# Side-chain replacements in a minibinder against a RiboL-PSP-HEPN domain protein

The target was a RiboL-PSP-HEPN domain-containing protein from Gammaproteobacteria.

Target sequence: MGNSEITKIPYDERTDDQKLESNWKKAKRQFEREDWSACVIRAATSAEIAANIYIRHFLQVEHDLPPNFVDALLMSANGLDGKFKRLIKPAAEHLGTWPTLKTLQKKIESLNNHRNGVAHAGKFKSKKDTKVVLEQSLAIIAALAPNEAPKLSLPFES

Starting binder sequence: SEAIEAIRARMRALHAEVREVMPRPDNDPLLEMIEEAIENPDRTLEEHEALYDGMLELSEVMRERLAAQ

Here is the predicted structure of the unmutated complex.
């Protein structure tokens, strides 16, 4: 190896599962540092990545659709709530699994309200609120990305 | 805006073309997803332009699959 300088920052080539694990790890560190509002944002981001995993599996893997089209479709949805209502619901109805998945709606609404309170209203979050958000996010991840959820843990005992 | 409505009109026409080349009603979830994305009032012109470009690629892929039978 003649070149001693190594490019330190990888290009943004991470897969959705790698992005999910990275965001969840950051959420856990922010929880441990008592940075409650930052933790809420990272947990919500992790749940949205799980939605992306679900949607890409349905469209790209199961239906072999072009990745660029799927990227554009994901970009047109309104975060986790929009992806759930506009993309996941039609997919789950087609699969016959919507009765099970629709039970996530209240958790998604609660998570979205917490996230928006931080991001848009400047609300401070308590440890108690943050625990609820992490639990809701993990439950959403388990439903939408079941192969990834076993790799994740809560930073507190339930 | 007029620009967003113009691109929506083009996407509605392309959505109809994609529907015509689909072999089964069981592909309704894709057509529903596309319709909801086209009609989403909260999207920027850039997001609509990206969707239109993606739909052109989708239409090409679907026609290639139909021709290959």
């Amino acid at each position: 190896m003649g070149n001693s300088e190594i490019t330190k920052i990888p290009y943004d080539e991470r897969t959705d599962d790698q992005k999910l694990e990275s965001n969840w790890k950051k959420a856990k560190r922010q929880f441990e540092r008592e940075d409650w509002s930052a933790c809420v944002i990272r947990a919500a981001t992790s749940a949205e990545i799980a939605a992306n995993i679900y949607i890409r599996h349905f469209l790209q893997v199961e239906h072999d659709l072009p990745p660029n089209f799927v990227d554009a479709l994901l970009m047109s949805a309104n975060g986790l709530d929009g992806k759930f209502k506009r993309l996941i619901k039609p997919a789950a109805e087609h699969l016959g699994t919507w009765p099970t998945l629709k039970t996530l709606q209240k958790k998604i609404e609660s998570l979205n309200n917490h996230r928006n309170g931080v991001a848009h209203a400047g609300k401070f979050k308590s440890k108690k609120d943050t625990k609820v958000v992490l639990e809701q996010s993990l439950a959403i991840i388990a439903a939408l990305a079941p192969n990834e959820a076993p790799k994740l843990s809560l930073p507190f005992e339930s | 805006s007029e620009a967003i409505e113009a691109i929506r009109a083009r996407m509605r026409a392309l959505h109809a073309e994609v529907r015509e080349v689909m072999p089964r009603p069981d592909n309704d979830p894709l057509l529903e997803m596309i319709e909801e994305a086209i009609e989403n009032p909260d999207r920027t012109l850039e997001e609509h332009e990206a969707l239109y470009d993606g739909m052109l690629e989708l239409s090409e892929v679907m026609r290639e699959r139909l021709a290959a039978q």

All structures and binding effects described here came from computational prediction, and none was measured.

## The binder's third helix

The first mutant, E57->Y, showed a large predicted loss of affinity against the starting binder. In the binder's third helix, E57 had rested against target P66 and formed a hydrogen bond to target N68. With tyrosine there, the binder could not be placed reliably on the target, so its new contacts were unknown. A rigid aromatic ring may have been unable to reproduce the polar contact of the flexible glutamate. The starting binder remained the parent sequence, the design on which the next mutant was built and against which it was judged.

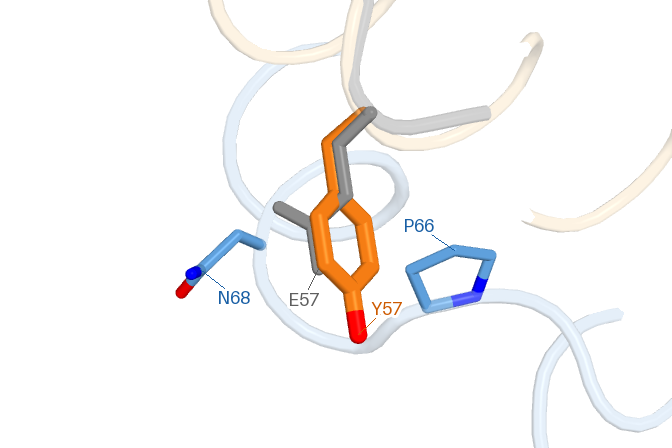
E57->Y, with the mutant laid onto the parent's pose, showing the old side chain in gray, the new one in orange and target P66 and N68 in blue. Each close-up shows one of several predicted models, with close polar atoms joined by dashes; the text goes by what most predictions agree on, which may be fewer bonds.

Predicted affinity also fell sharply with M55->W, in the same helix. Methionine had lain against target F69, whereas the mutant gave no dependable model of the complex. Both side chains are hydrophobic, which suggested a problem of shape: methionine can bend around a neighboring ring, but the broad indole of tryptophan needs much more room. M55 was retained.

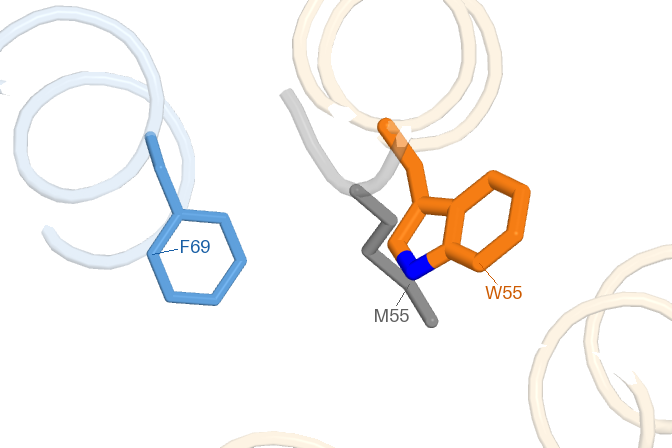
M55->W beside target F69.

## The second helix and the outlying contacts

The replacement E36->L, in the second helix, produced a large predicted gain. Glutamate had only grazed target K85 and R86, forming no steady salt bridge despite their opposite charge. Leucine packed against R86, and its backbone made a hydrogen bond to that residue. Arginine has a hydrocarbon stem beneath its charged tip, and covering it with a nonpolar side chain was probably worth more than a loose electrostatic attraction. This mutant became the parent sequence.

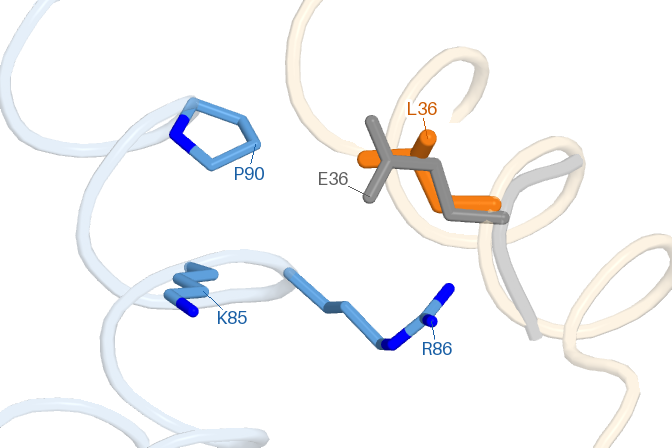
E36->L with target K85, R86 and P90.

The M33->W mutant was predicted to bind far more weakly and was set aside. From the second helix, M33 had reached a hydrophobic patch formed by target F58, L59, L73, L87, P90 and A91. Tryptophan added a hydrogen bond to the backbone of L87 but lost touch with F58 and A91. Elsewhere, binder N40 stopped packing against target R86, and binder L51 parted from target L73. The bulky ring seemed to have disturbed the surrounding fit by more than a new hydrogen bond could repay.

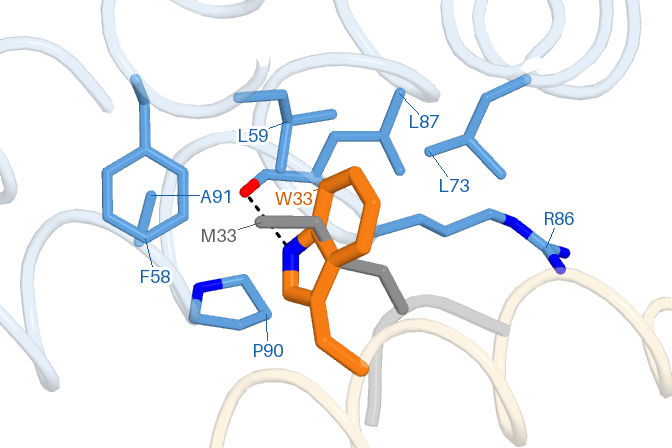
M33->W among target F58, L59, L73, L87, P90 and A91.

For the double mutant P25->A/L36->A, predicted affinity fell. Binder P25, a loop residue, had only brushed target H94, and alanine there made no lasting contact. A36 still touched target R86 but lacked the backbone hydrogen bond, and binder L51 again lost target L73. The shorter side chain may have covered R86 less well, while removing proline may have loosened the loop. The two effects could not be separated, and neither replacement was kept.

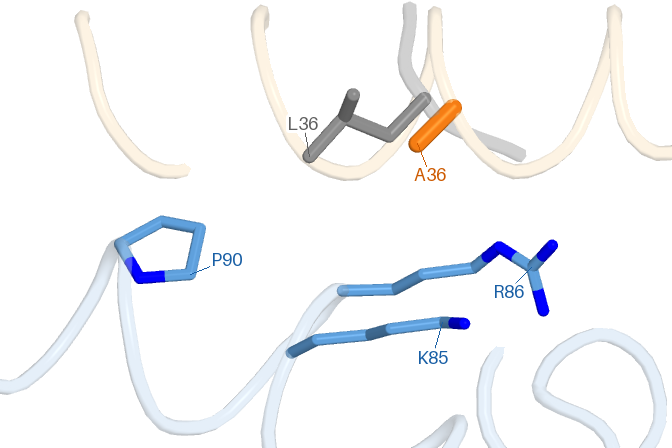
L36->A with target K85, R86 and P90.

A large predicted loss followed R65->M, near the end of the third helix. Arginine had packed against target D64, formed a salt bridge with its carboxylate and made a hydrogen bond to its backbone. Methionine, also long but uncharged, held no steady contact with the target. New contacts elsewhere, including a hydrogen bond from binder R43 to the backbone of target A77, did not compensate. This acidic spot in a target loop appeared to need a positively charged hydrogen-bond donor, and R65 stayed.

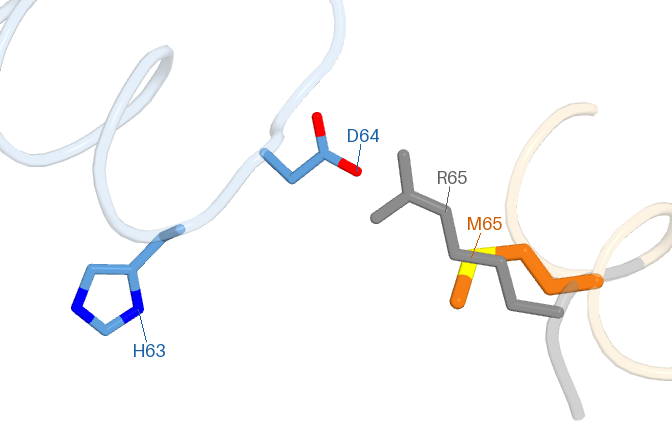
R65->M near target H63 and D64.

## The hydrophobic patch and its flanks

With M33->S/A50->R, predicted affinity dropped steeply, and the parent sequence stood. M33 had covered the hydrophobic patch, while A50, in the third helix, had made only glancing contact with target A72 and M75. No trustworthy bound arrangement emerged for the mutant. Serine removed nonpolar surface and arginine added bulk and charge close to the target, but this mutant alone could not apportion the loss.

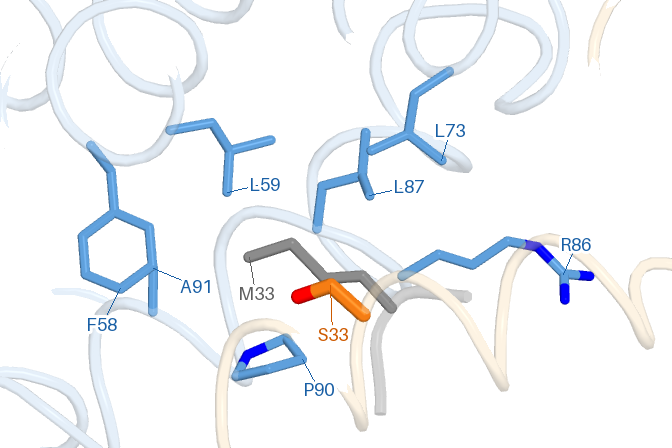
M33->S, from M33->S/A50->R, with target F58, L59, L73, R86, L87, P90 and A91.

The combination M33->S/R43->V left predicted affinity about the same. Serine gave up methionine's hydrophobic contacts and instead made a hydrogen bond to the backbone of target R86. In the loop between the second and third helices, valine lay against target S76, as arginine had. Methionine was therefore dispensable in this setting, although the new hydrogen bond or the valine may have offset a cost of removing it. The comparison also suggested that A50->R had contributed to the preceding loss. The pair was not carried forward.

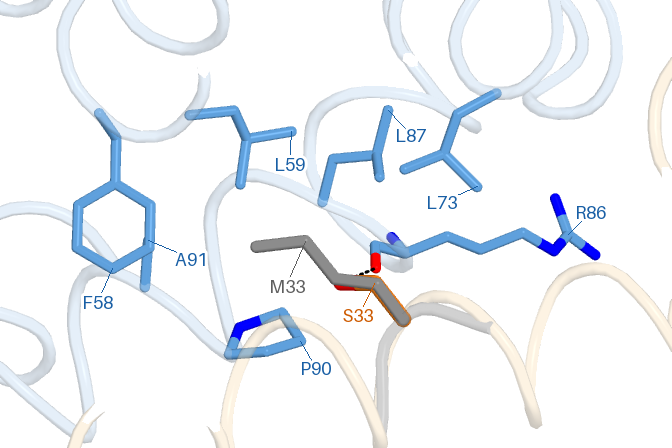
M33->S, from M33->S/R43->V, with target F58, L59, L73, R86, L87, P90 and A91.

M33->D/N40->E was predicted to bind much more weakly and was discarded. In the parent sequence, the loop residue N40 had made hydrogen bonds to target R86 and the backbone of target S76. The mutant's placement was too uncertain for its contacts to be read. Burying aspartate in the hydrophobic patch would strip water from a charged group, and glutamate lacks asparagine's donor amide, so either replacement could have been costly.

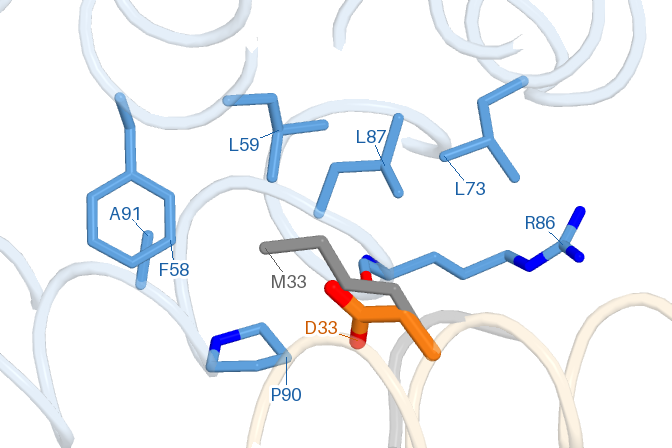
M33->D with target F58, L59, L73, R86, L87, P90 and A91.

The mutant M33->V/P41->D likewise gave a large predicted loss. Valine touched target F58, P90, A91 and H94 but no longer reached L59, L73 or L87. The binder's loop residue P41 had skimmed target R86, and aspartate there found no steady partner. Contacts shifted around them: binder D42 gained a salt bridge to R86, while binder L30 lost target F69 and binder P29 and E32 lost target P90. Either the short, branched valine or the altered loop may have reseated the helix. Neither replacement was adopted.

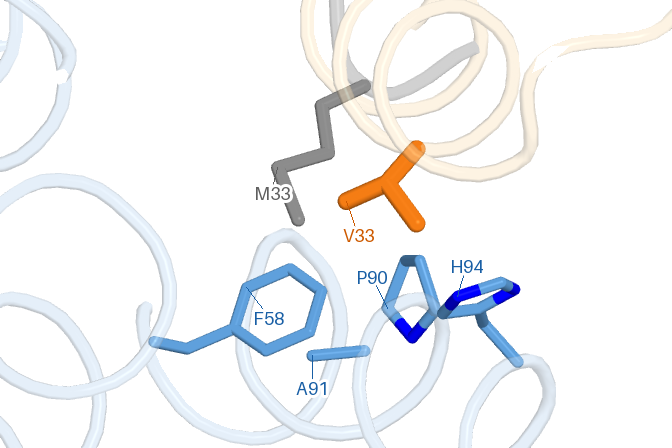
M33->V, with the parent laid onto the mutant's pose, beside target F58, P90, A91 and H94.

Predicted affinity rose with L30->I/S59->R. In the second helix, L30 had contacted target L65 and F69, whereas isoleucine met L59, H63 and L65. Position 59 of the binder, in the third helix, had no steady target contact as either serine or arginine. Binder E57 also gained packing against target N68, although M33 and L51 lost target L73. The different branching of isoleucine offered the more direct explanation, but an effect of arginine on helix stability or overall charge could not be excluded. Both replacements entered the parent sequence.

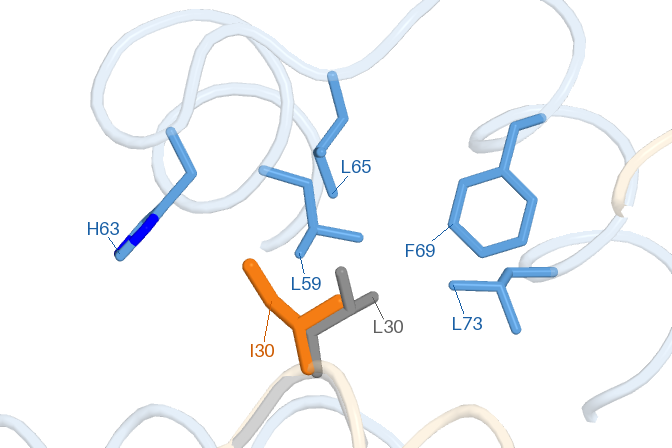
L30->I among target L59, H63, L65, F69 and L73.

G54->Y, in the third helix, made no appreciable difference to predicted binding. Glycine had scarcely met target F69 and A72, and tyrosine packed against both as well as N68. At the same time, binder E57 lost its hydrogen bond and packing with N68. The ring apparently traded one set of interactions for another of similar worth, and G54 was left in place.

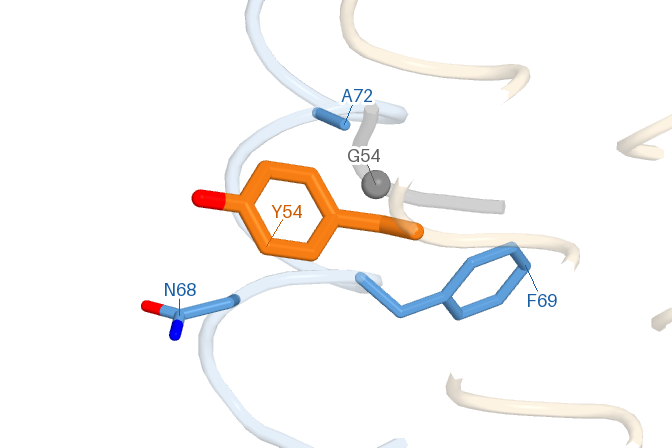
G54->Y beside target N68, F69 and A72.

The charge reversal E32->R, in the second helix, was also predicted to be roughly neutral. Glutamate had rested on target P90, close to the like-charged target E93. Arginine kept the P90 contact and removed that pairing of negative charges, and the backbone of binder D42 gained a hydrogen bond to target N78. These contacts did not explain the lack of benefit, though water may already have screened the repulsion. The parent sequence kept E32.

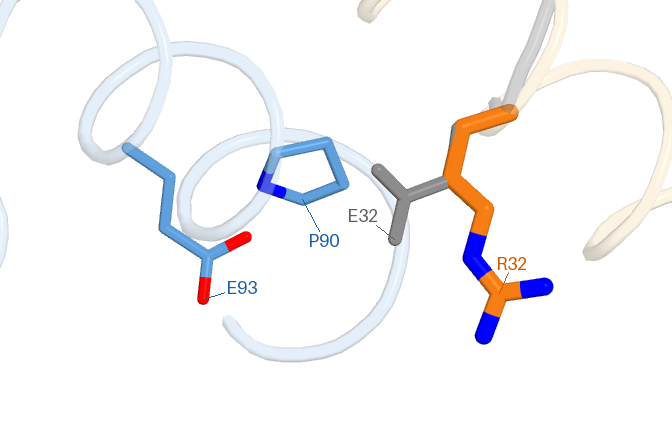
E32->R with target P90 and E93.

## The loops and the rim

On its own, R43->V was predicted to bind more tightly, and it was carried forward. Both side chains lay against target S76, so the local contact gave no clear reason. Farther away, the backbone of binder D26 gained a hydrogen bond to target H63, I30 reached target F69 and M33 regained target L73, while binder E57 and L58 lost packing against target N68 and P66, respectively. A compact residue in the loop may have let the binder settle more favorably. The result supported the idea that valine had masked a cost of serine in M33->S/R43->V.

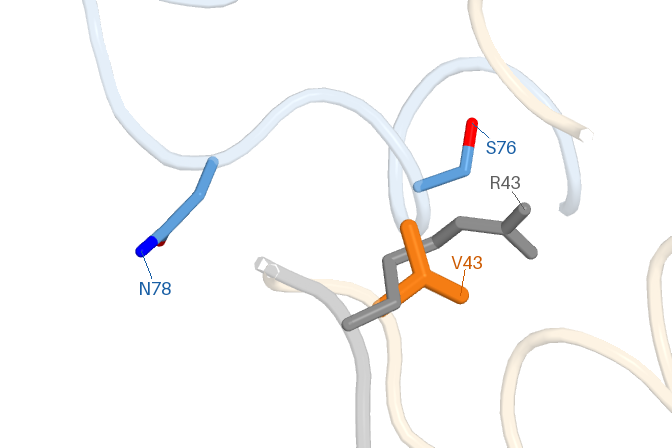
R43->V near target S76 and N78.

V43->Y brought a predicted loss. Tyrosine kept the packing against target S76 and added hydrogen bonds to its side chain and backbone. However, binder I30 and L51 both lost target F69, and D26 lost its bond to target H63, which binder R24 now engaged. The packing of binder E57 against target N68 and of L58 against target P66 returned. Much of the rearrangement seen with valine was thus reversed, suggesting that the overall fit mattered more than extra local hydrogen bonds. V43 was retained.

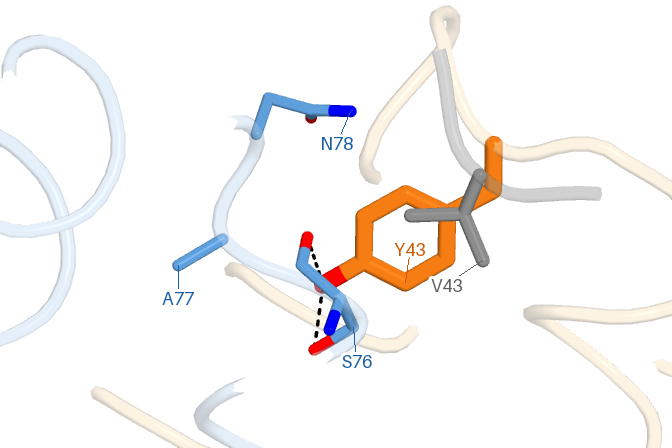
V43->Y with target S76, A77 and N78.

Predicted affinity was essentially unchanged by N27->L/A50->L. The loop residue N27 had been in marginal contact with target H63, as had the third-helix residue A50 with target A72. The leucines packed against target H63 and M75, respectively, but the backbone hydrogen bond from binder D26 to H63 disappeared. The added packing may simply have balanced that loss, and the pair was not kept.

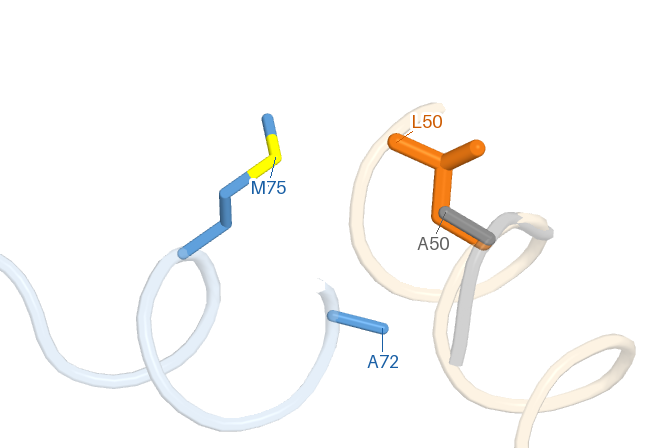
A50->L beside target A72 and M75.

## The interface as a whole

The best design carried L30->I/E36->L/R43->V/S59->R. It was predicted to bind far more tightly than the starting binder, and its interface was modelled with confidence.

Final binder sequence: SEAIEAIRARMRALHAEVREVMPRPDNDPILEMIELAIENPDVTLEEHEALYDGMLELREVMRERLAAQ

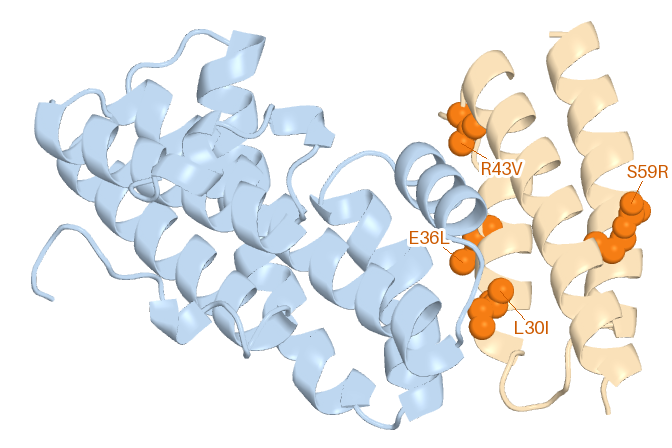
The whole final complex, with the target in pale blue, the binder in pale orange and the side chains that differ from the start as orange spheres.

The predictions favored a largely nonpolar binding face built from medium-sized side chains. On the binder's second helix, this meant leucine at 36 against target R86 and flexible methionine at 33 in the patch around target L59, L87 and P90, with P29 and I30 alongside. Isoleucine at 30 was favored only as tested, together with arginine at 59. Binder I30, I34, L51, M55 and L58 surrounded target F69, and at loop position 43, beside target S76, compact valine was preferred to arginine or tyrosine.

Around that face, the favored designs kept specific polar partners: arginine at 65 for target D64, glutamate at 57 for target N68 and, with less direct evidence, asparagine at 40 for target S76 and R86. Added bulk at 54, or at 27 and 50 together, brought no predicted gain, nor did reversing the charge at 32. The predictions argued most clearly against tryptophan at 33 or 55, tyrosine at 57 and uncharged methionine at 65. Short side chains at 33, tested only in double mutants, usually accompanied large predicted losses as well.